# Designing a minibinder against a winged helix-turn-helix regulator

The target is a winged helix-turn-helix transcriptional regulator from Bacillota.

Target sequence: MNTEEAQCPIETTLRMINGKWKLRIIKELLHSNIRFGQILKNIPDISPKVLSQQLKEMEEDGIIERIVISEMPPNVEYVLTDMGESLLNVFKEIKRWGMFNLLNYEKKSVKCLQCRQCQDTKYNC

Starting binder sequence: SMREEFDALLRRYDELMRRIEELMREMERRGASEKLQRNARNLYMLVAKMRRFAERLRDEGMGEFIPDYEESLRKMQEARENNKAAM

Predicted structure:
Amino acid sequence: MNTEEAQCPIETTLRMINGKWKLRIIKELLHSNIRFGQILKNIPDISPKVLSQQLKEMEEDGIIERIVISEMPPNVEYVLTDMGESLLNVFKEIKRWGMFNLLNYEKKSVKCLQCRQCQDTKYNC
Amino acid sequence: SMREEFDALLRRYDELMRRIEELMREMERRGASEKLQRNARNLYMLVAKMRRFAERLRDEGMGEFIPDYEESLRKMQEARENNKAAM
Repeated sequence: MNTEEAQCPIETTLRMINGKWKLRIIKELLHSNIRFGQILKNIPDISPKVLSQQLKEMEEDGIIERIVISEMPPNVEYVLTDMGESLLNVFKEIKRWGMFNLLNYEKKSVKCLQCRQCQDTKYNC
Repeated sequence: SMREEFDALLRRYDELMRRIEELMREMERRGASEKLQRNARNLYMLVAKMRRFAERLRDEGMGEFIPDYEESLRKMQEARENNKAAM
């Protein structure tokens, strides 16, 4: 008799963003649509084959969409879904936890602020 | 202010949505291909989605994303022009 066990929501969520690449890709997509080639430029150490697989997995998980918006010239954009955008609040809490428990908050480095926008002094981070 | 900047940005998104609607009506009137009409509709839906995200960010006080949404607007305006030229 097979029974299907409910997965822990925390474990399932972490699995969706797990690995070396998915958090970095999500950061490129935070509130911006972007082309495949621009993601490669912004994450220069990922290969096109690996990026393609990561985007496919993220699309299957429902955190991104792939949208064709013109044929001449071809233009395919990637964008966070509403579910994907809602992860911003999760990341903010993870960042807050890390700042207080793992990093001396007075010793913040520029790279500790992993969000691109945290380096812009015009806006609060 | 951050709110004023977002409000101006949202008005520019609304204007782009209106221009895409005009393009879609022209495409239908001229009998443009189903693919071209679908691409224009996809663009409209993307602009509308980005507008909803921008509105949410305004309400949450997240002004650091304004430059990203300005750049996105420019790219989507270009896409509209490309779709018009393909008609």

All structures and binding effects described here come from computer prediction, not from measurements at the bench.

## 1. Candidate F65N+D68M

The starting design is the first baseline. In its helix 3, Phe65 rests against target His31, and Asp68 forms a salt bridge with target Arg116. With both replaced, predicted binding is improved, and F65N+D68M becomes the baseline.

The salt bridge is gone, but Asn65 and Met68 both touch target His31, and binder Tyr69 gains a hydrogen bond to it. Some contacts along binder helix 2 also shift. A better fit around the histidine may explain the gain, though neither change can be credited separately.

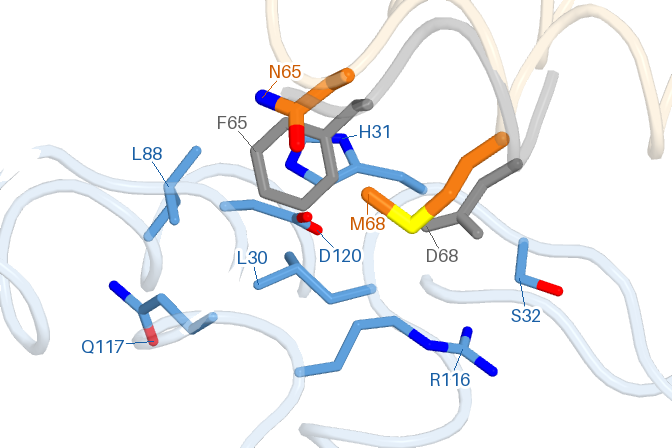
F65N+D68M near target His31 and Arg116, with old side chains in gray, new ones in orange and target residues in blue. Each close-up shows one of several predicted models, with close polar atoms joined by dashes; the text counts only contacts that most of the models share.

## 2. Candidate M68N

The newly installed Met68 lies against target His31. Exchanging it for the shorter, polar asparagine leaves predicted binding unchanged, so methionine stays.

Asn68 still reaches the histidine, and binder Leu46 picks up a contact with target Glu77. Position 68 apparently does not need a long hydrophobic side chain.

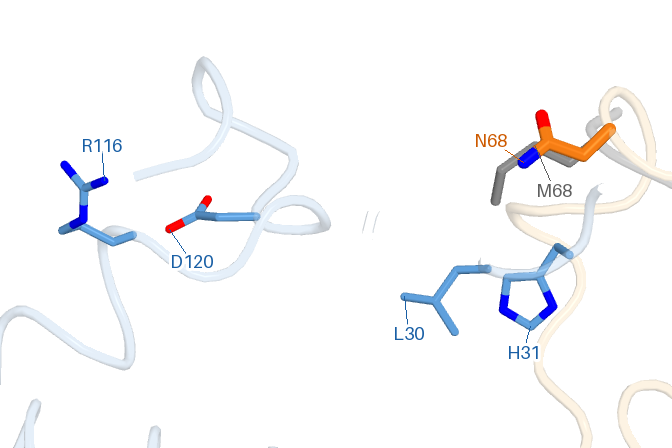
M68N with target Leu30, His31, Arg116 and Asp120.

## 3. Candidate N82L

Near the end of binder helix 3, Asn82 touches Pro73 in a target loop. The leucine candidate ranks about level with the baseline and is not carried forward.

Leu82 meets the same proline and nothing new. A nonpolar side chain is a reasonable partner for a proline ring, but this peripheral contact may bury too little surface for the difference to matter.

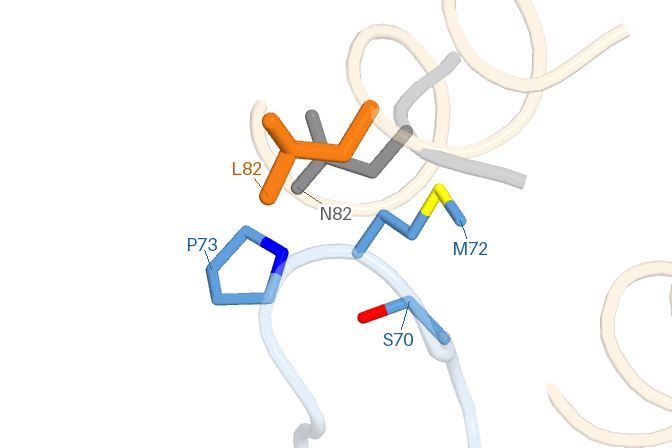
N82L beside target Ser70, Met72 and Pro73.

## 4. Candidate L43K+R52A

Both changes fall in binder helix 2, where Leu43 sits against target Ile69 and Arg52 forms a salt bridge with target Asp82. The candidate ranks far worse, and the baseline stands.

The prediction yields no reliable placement of the binder, so no new contacts can be described. Putting a charge against isoleucine and removing a salt bridge could each be costly, and this pair cannot show how the cost divides.

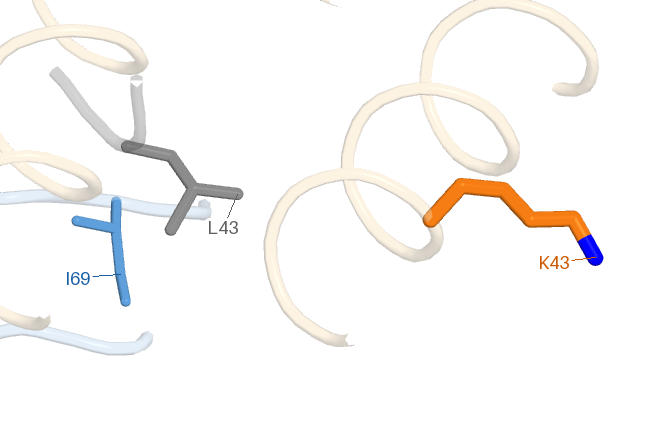
L43K near target Ile69, with the candidate superimposed on the baseline's pose.

## 5. Candidate F53W

Phe53, in binder helix 2, lies against target Glu85. Enlarging its ring to tryptophan is predicted to impair binding, and phenylalanine is retained.

Trp53 reaches target His31 and Ser32 and hydrogen-bonds to Glu85, while binder Lys49 gains a hydrogen bond to the backbone of target Leu80. However, binder Leu46 loses target Ile67 and Val79, and binder Arg52 loses its salt bridge to Asp82. The larger ring probably makes its new contacts by displacing more valuable ones.

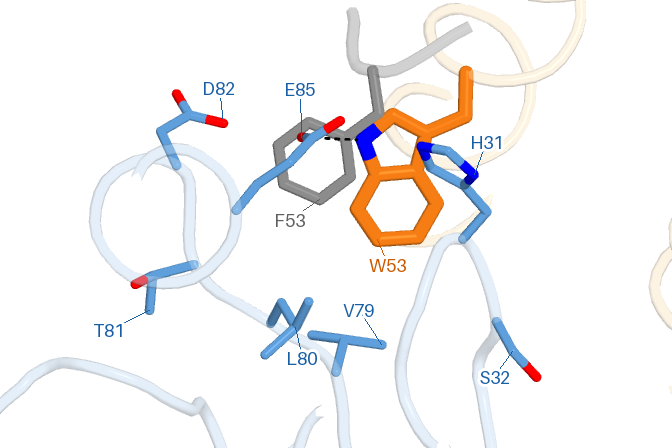
F53W among target His31, Ser32, Leu80, Asp82 and Glu85.

## 6. Candidate L57Q

One helical turn further along, binder Leu57 touches target His31. With glutamine here, the design outperforms the baseline in silico, and L57Q is carried forward.

Gln57 touches the same histidine, and no other contact changes, so the contacts do not explain the gain. One possibility is that an amide suits this partly polar surface better than leucine does.

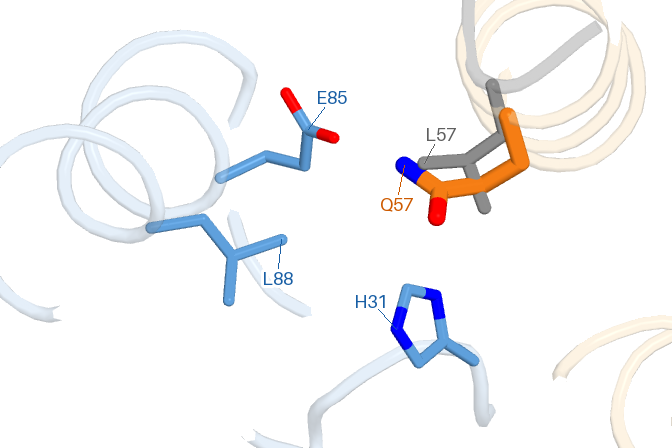
L57Q with target His31, Glu85 and Leu88.

## 7. Candidate L46V

Binder Leu46, in the middle of helix 2, contacts target Asn33 and the hydrophobic strand residues Ile67, Ile69 and Val79. Shortening it to valine sharply reduces predicted binding, so leucine stays.

Val46 keeps Asn33 and Ile67 but no longer reaches Ile69 or Val79. Binder Met76 now touches target Asn33 and Ile69, yet binder Met50, Arg56 and Ala79 lose their contacts with target His31, Asp82 and Ile69, respectively. Leucine's shape seems to seat both helices on the target in a way that valine, which is shorter and branches next to the backbone, cannot.

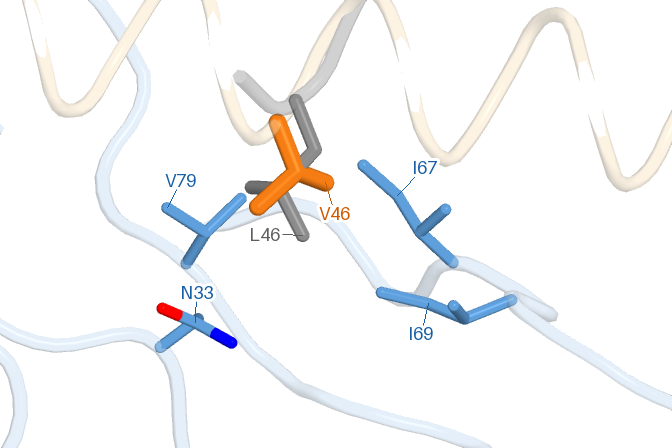
L46V facing target Asn33, Ile67, Ile69 and Val79.

## 8. Candidate L43Q+L46I

Binder Leu43 and Leu46 both lie against target Ile69, and Leu46 also meets Asn33, Ile67 and Val79. Changing them to glutamine and isoleucine gives a design that underperforms by a wide margin in silico. Both leucines are kept.

Gln43 still touches Ile69 and adds a hydrogen bond to its backbone, while Ile46 misses Val79. As with L46V, binder Met50 loses target His31 and binder Ala79 loses target Ile69. Isoleucine shares valine's branching near the backbone, which suggests a shared shape problem, but the polar glutamine may also contribute.

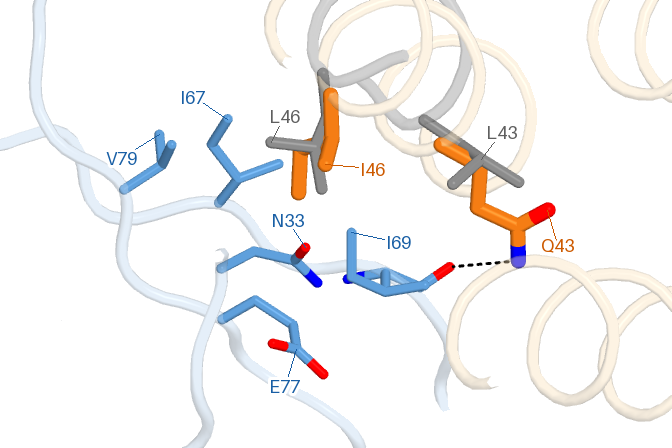
L43Q+L46I with target Asn33, Ile67, Ile69, Glu77 and Val79.

## 9. Candidate N42F

Asn42, in binder helix 2, touches target Ile67 and hydrogen-bonds to the backbone of target Val68. Phenylalanine at this position is predicted to impair binding severely and is not adopted.

Phe42 keeps the Ile67 contact but cannot make the hydrogen bond, and binder Asn39 loses target Ile69 and Ser70. The edge of a strand exposes polar backbone groups even when its side chains are hydrophobic. A small amide can pair with them, whereas a bulky ring probably pushes this end of the helix away.

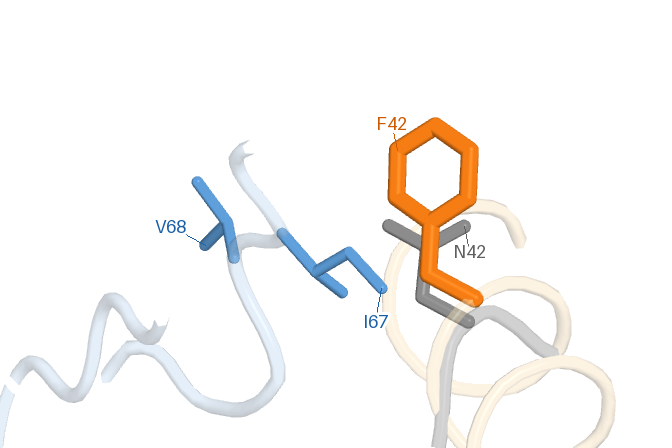
N42F beside target Ile67 and Val68.

## 10. Candidate F53H

Binder Phe53 touches target Asp82 and Glu85 in the present baseline. Substituting histidine, a smaller and more polar ring, gives a candidate that ranks worse, so the baseline is unaltered.

His53 hydrogen-bonds to both acids, but binder Arg56 loses its salt bridge to Asp82. Tryptophan and histidine thus each add hydrogen bonding while costing a neighboring salt bridge. The plain phenyl ring may fill this space best without disturbing the charged residues around it.

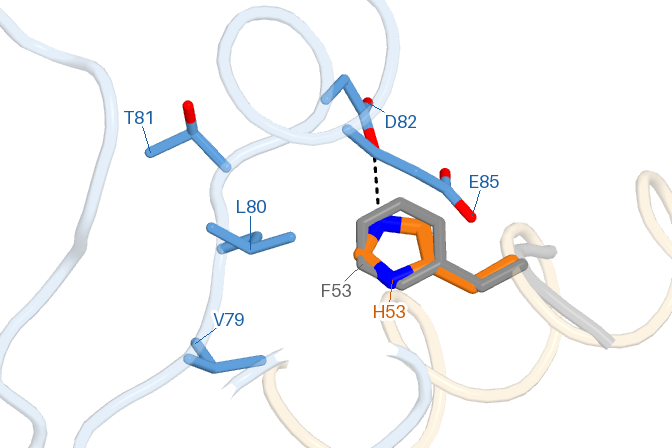
F53H near target Leu80, Asp82 and Glu85.

## 11. Candidate N39V

Early in binder helix 2, Asn39 lies against target Ile69 and Ser70 without hydrogen-bonding to either. Valine here is predicted to improve binding, and N39V joins the baseline.

Val39 keeps those contacts and extends them to target Val68 and Glu71. Binder Lys49 also gains a hydrogen bond to the backbone of target Leu80. A compact nonpolar group probably fits this stretch of strand better than an amide with no partner on the target. This contrasts with nearby Asn42, whose amide does have one.

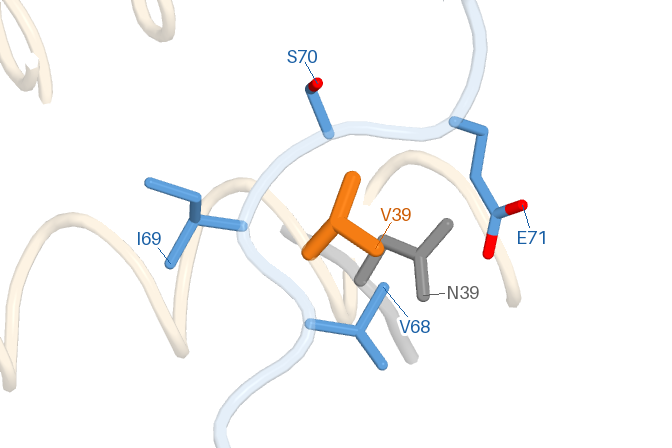
N39V along target Val68, Ile69, Ser70 and Glu71.

## 12. Candidate K49F

Binder Lys49 forms a salt bridge with target Glu65, lies across Val79 and hydrogen-bonds to the backbone of Leu80. When it becomes phenylalanine, predicted binding is greatly reduced. Lysine remains.

No dependable complex is predicted, so the explanation must be inferred from the baseline. Lysine offers a flexible hydrocarbon stem to the valine and a charged tip to the polar groups beyond it. A rigid phenyl ring could at best replace only the stem.

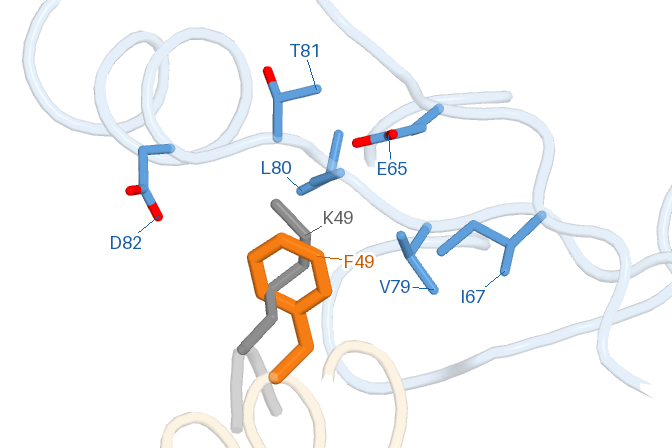
K49F with target Glu65, Val79, Leu80 and Asp82.

## 13. Candidate M62N

Met62, in the loop between binder helices 2 and 3, only grazes target Gln117. Asparagine makes no appreciable difference to predicted binding, and methionine is kept.

Asn62 brushes target Lys92 instead. Neither side chain engages the target closely, which probably explains the tolerance.

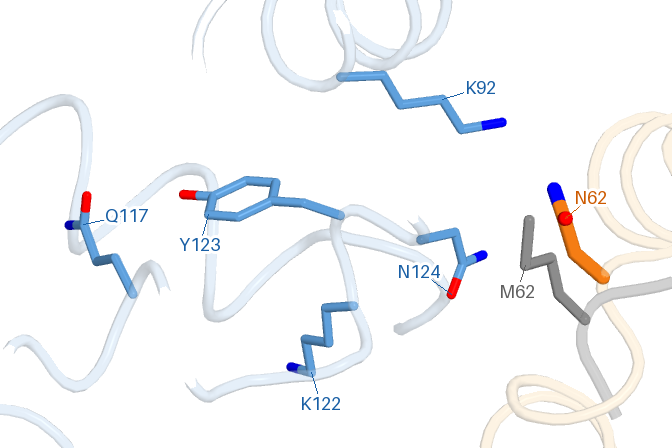
M62N near target Lys92, Gln117 and Asn124.

## 14. Candidate R52K

Binder Arg52 pairs with target Asp82 through a salt bridge. The lysine candidate performs on a par with the baseline in silico and does not replace it.

Lys52 preserves the salt bridge, suggesting that either positive side chain can serve. The hydrogen bond from binder Lys49 to the backbone of target Leu80 disappears at no evident cost, so that bond seems dispensable.

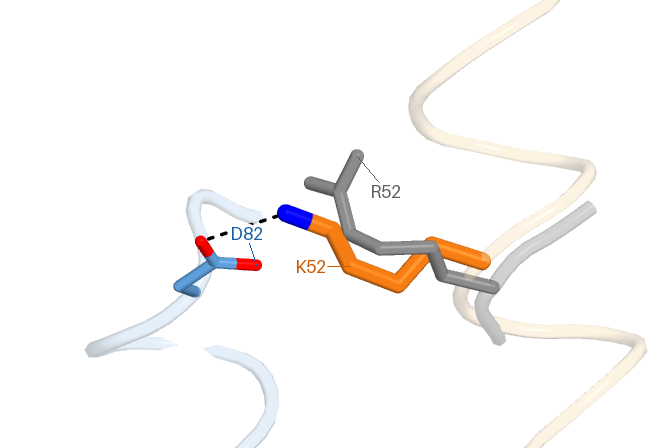
R52K opposite target Asp82.

## 15. Candidate E64Q

At the start of binder helix 3, Glu64 makes only glancing contact with target Gln117. Predicted binding is unchanged when glutamine removes its charge, and the baseline keeps glutamate.

Gln64 lies loosely beside target Thr121 and Asn124, and binder Lys49 again loses its backbone hydrogen bond. Like position 62, this site appears to sit on the fringe of the interface.

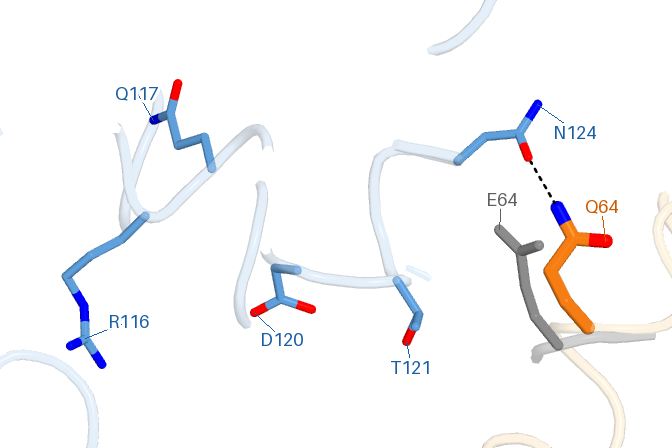
E64Q near target Gln117, Thr121 and Asn124.

## 16. Candidate R52E

This change reverses the charge of binder Arg52, the salt-bridge partner of target Asp82. The candidate underperforms in silico, so arginine stays.

Glu52 places a negative charge close to the aspartate. The Lys49 backbone hydrogen bond is also lost, but that happened harmlessly with R52K. The likelier cause is that attraction has turned into repulsion.

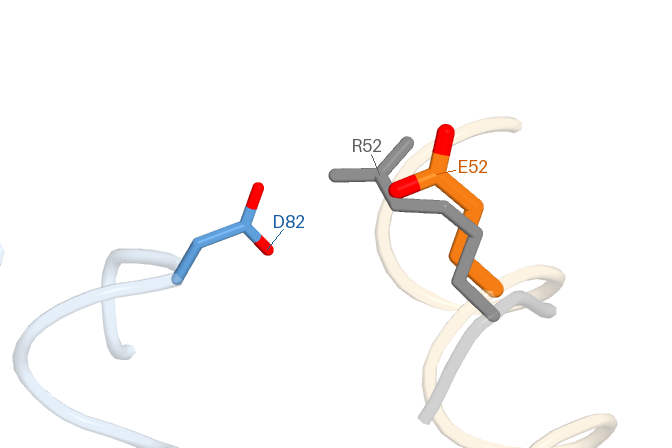
R52E opposite target Asp82.

## 17. Candidate K75E

In binder helix 3, Lys75 hydrogen-bonds to the backbone of target Asn33 and forms a salt bridge with target Glu77. With glutamate in its place, the design ranks far worse and is set aside.

Glu75 loses both interactions and sits near the like-charged Glu77. Helix 2 contacts rearrange as well: binder Lys49 trades target Glu65 for Asp82, Leu46 trades target Ile67 for Glu77, and Val39 loses target Val68. Lys75 probably helps fix the position of the whole binder, which may be why this reversal costs more than R52E.

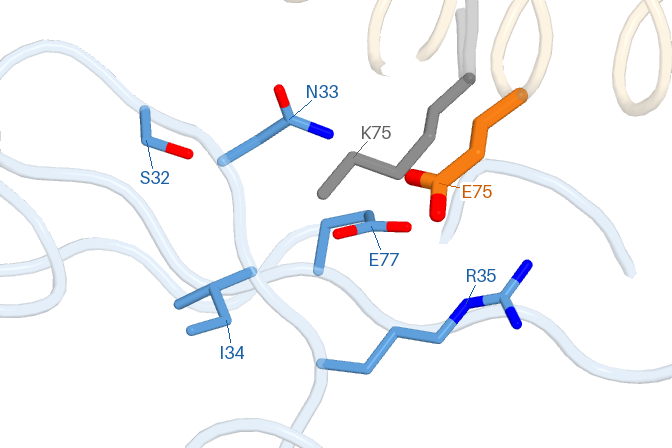
K75E with target Asn33, Arg35 and Glu77.

## 18. Candidate M50Q

Met50, in binder helix 2, nestles against target His31 and Ser32. Predicted binding is reduced with glutamine, and methionine is retained.

Gln50 only skims target His31, Ser32, Asn33 and Val79, and binder Val39 loses target Val68. Although similar in length to methionine, the polar side chain seems less able to settle against this loop. The benefit of glutamine at position 57 therefore does not extend to every position facing His31.

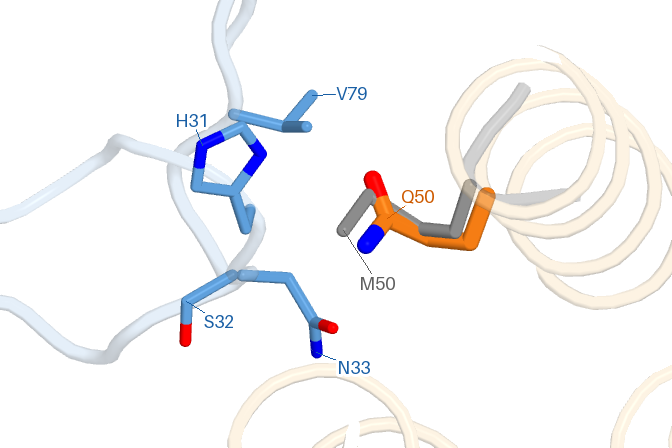
M50Q beside target His31, Ser32, Asn33 and Val79.

## What the predictions favor for this target

The best design is the baseline established by candidate 11, carrying N39V+L57Q+F65N+D68M. It ranks far better than the starting design, and its interface is predicted with confidence.

Final binder sequence: SMREEFDALLRRYDELMRRIEELMREMERRGASEKLQRVARNLYMLVAKMRRFAERQRDEGMGENIPMYEESLRKMQEARENNKAAM

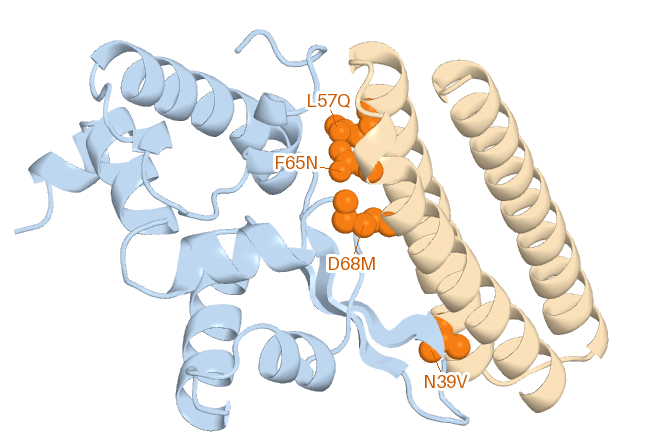
The final complex, with the target in pale blue, the binder in pale orange and the side chains that differ from the start as orange spheres.

The predictions favor closely fitted nonpolar side chains from binder helix 2 along the target strands bearing Ile67, Ile69 and Val79. These are valine at 39 and leucine at 46, together with leucine at 43, although that position was never changed alone. Beside them, Asn42 supplies a small hydrogen-bonding partner for the strand backbone.

Positive binder residues are favored opposite the target's acids: Lys49 at Glu65, arginine or lysine at 52 facing Asp82, and Lys75 at Glu77. Near target Leu80 and Glu85, phenylalanine is the best of the rings tried at binder position 53.

Around target His31, the predictions favor a mixed surface of binder Met50, Gln57, Asn65 and Tyr69, with methionine or asparagine at 68. Binder positions 62, 64 and 82 tolerate the changes tried but gain nothing from them.

The changes to avoid are acids at binder positions 52 and 75, phenylalanine at 42 or 49, glutamine at 50, and valine or possibly isoleucine at 46. An added hydrogen bond is not enough to improve predicted binding when the surrounding packing or salt bridges are lost.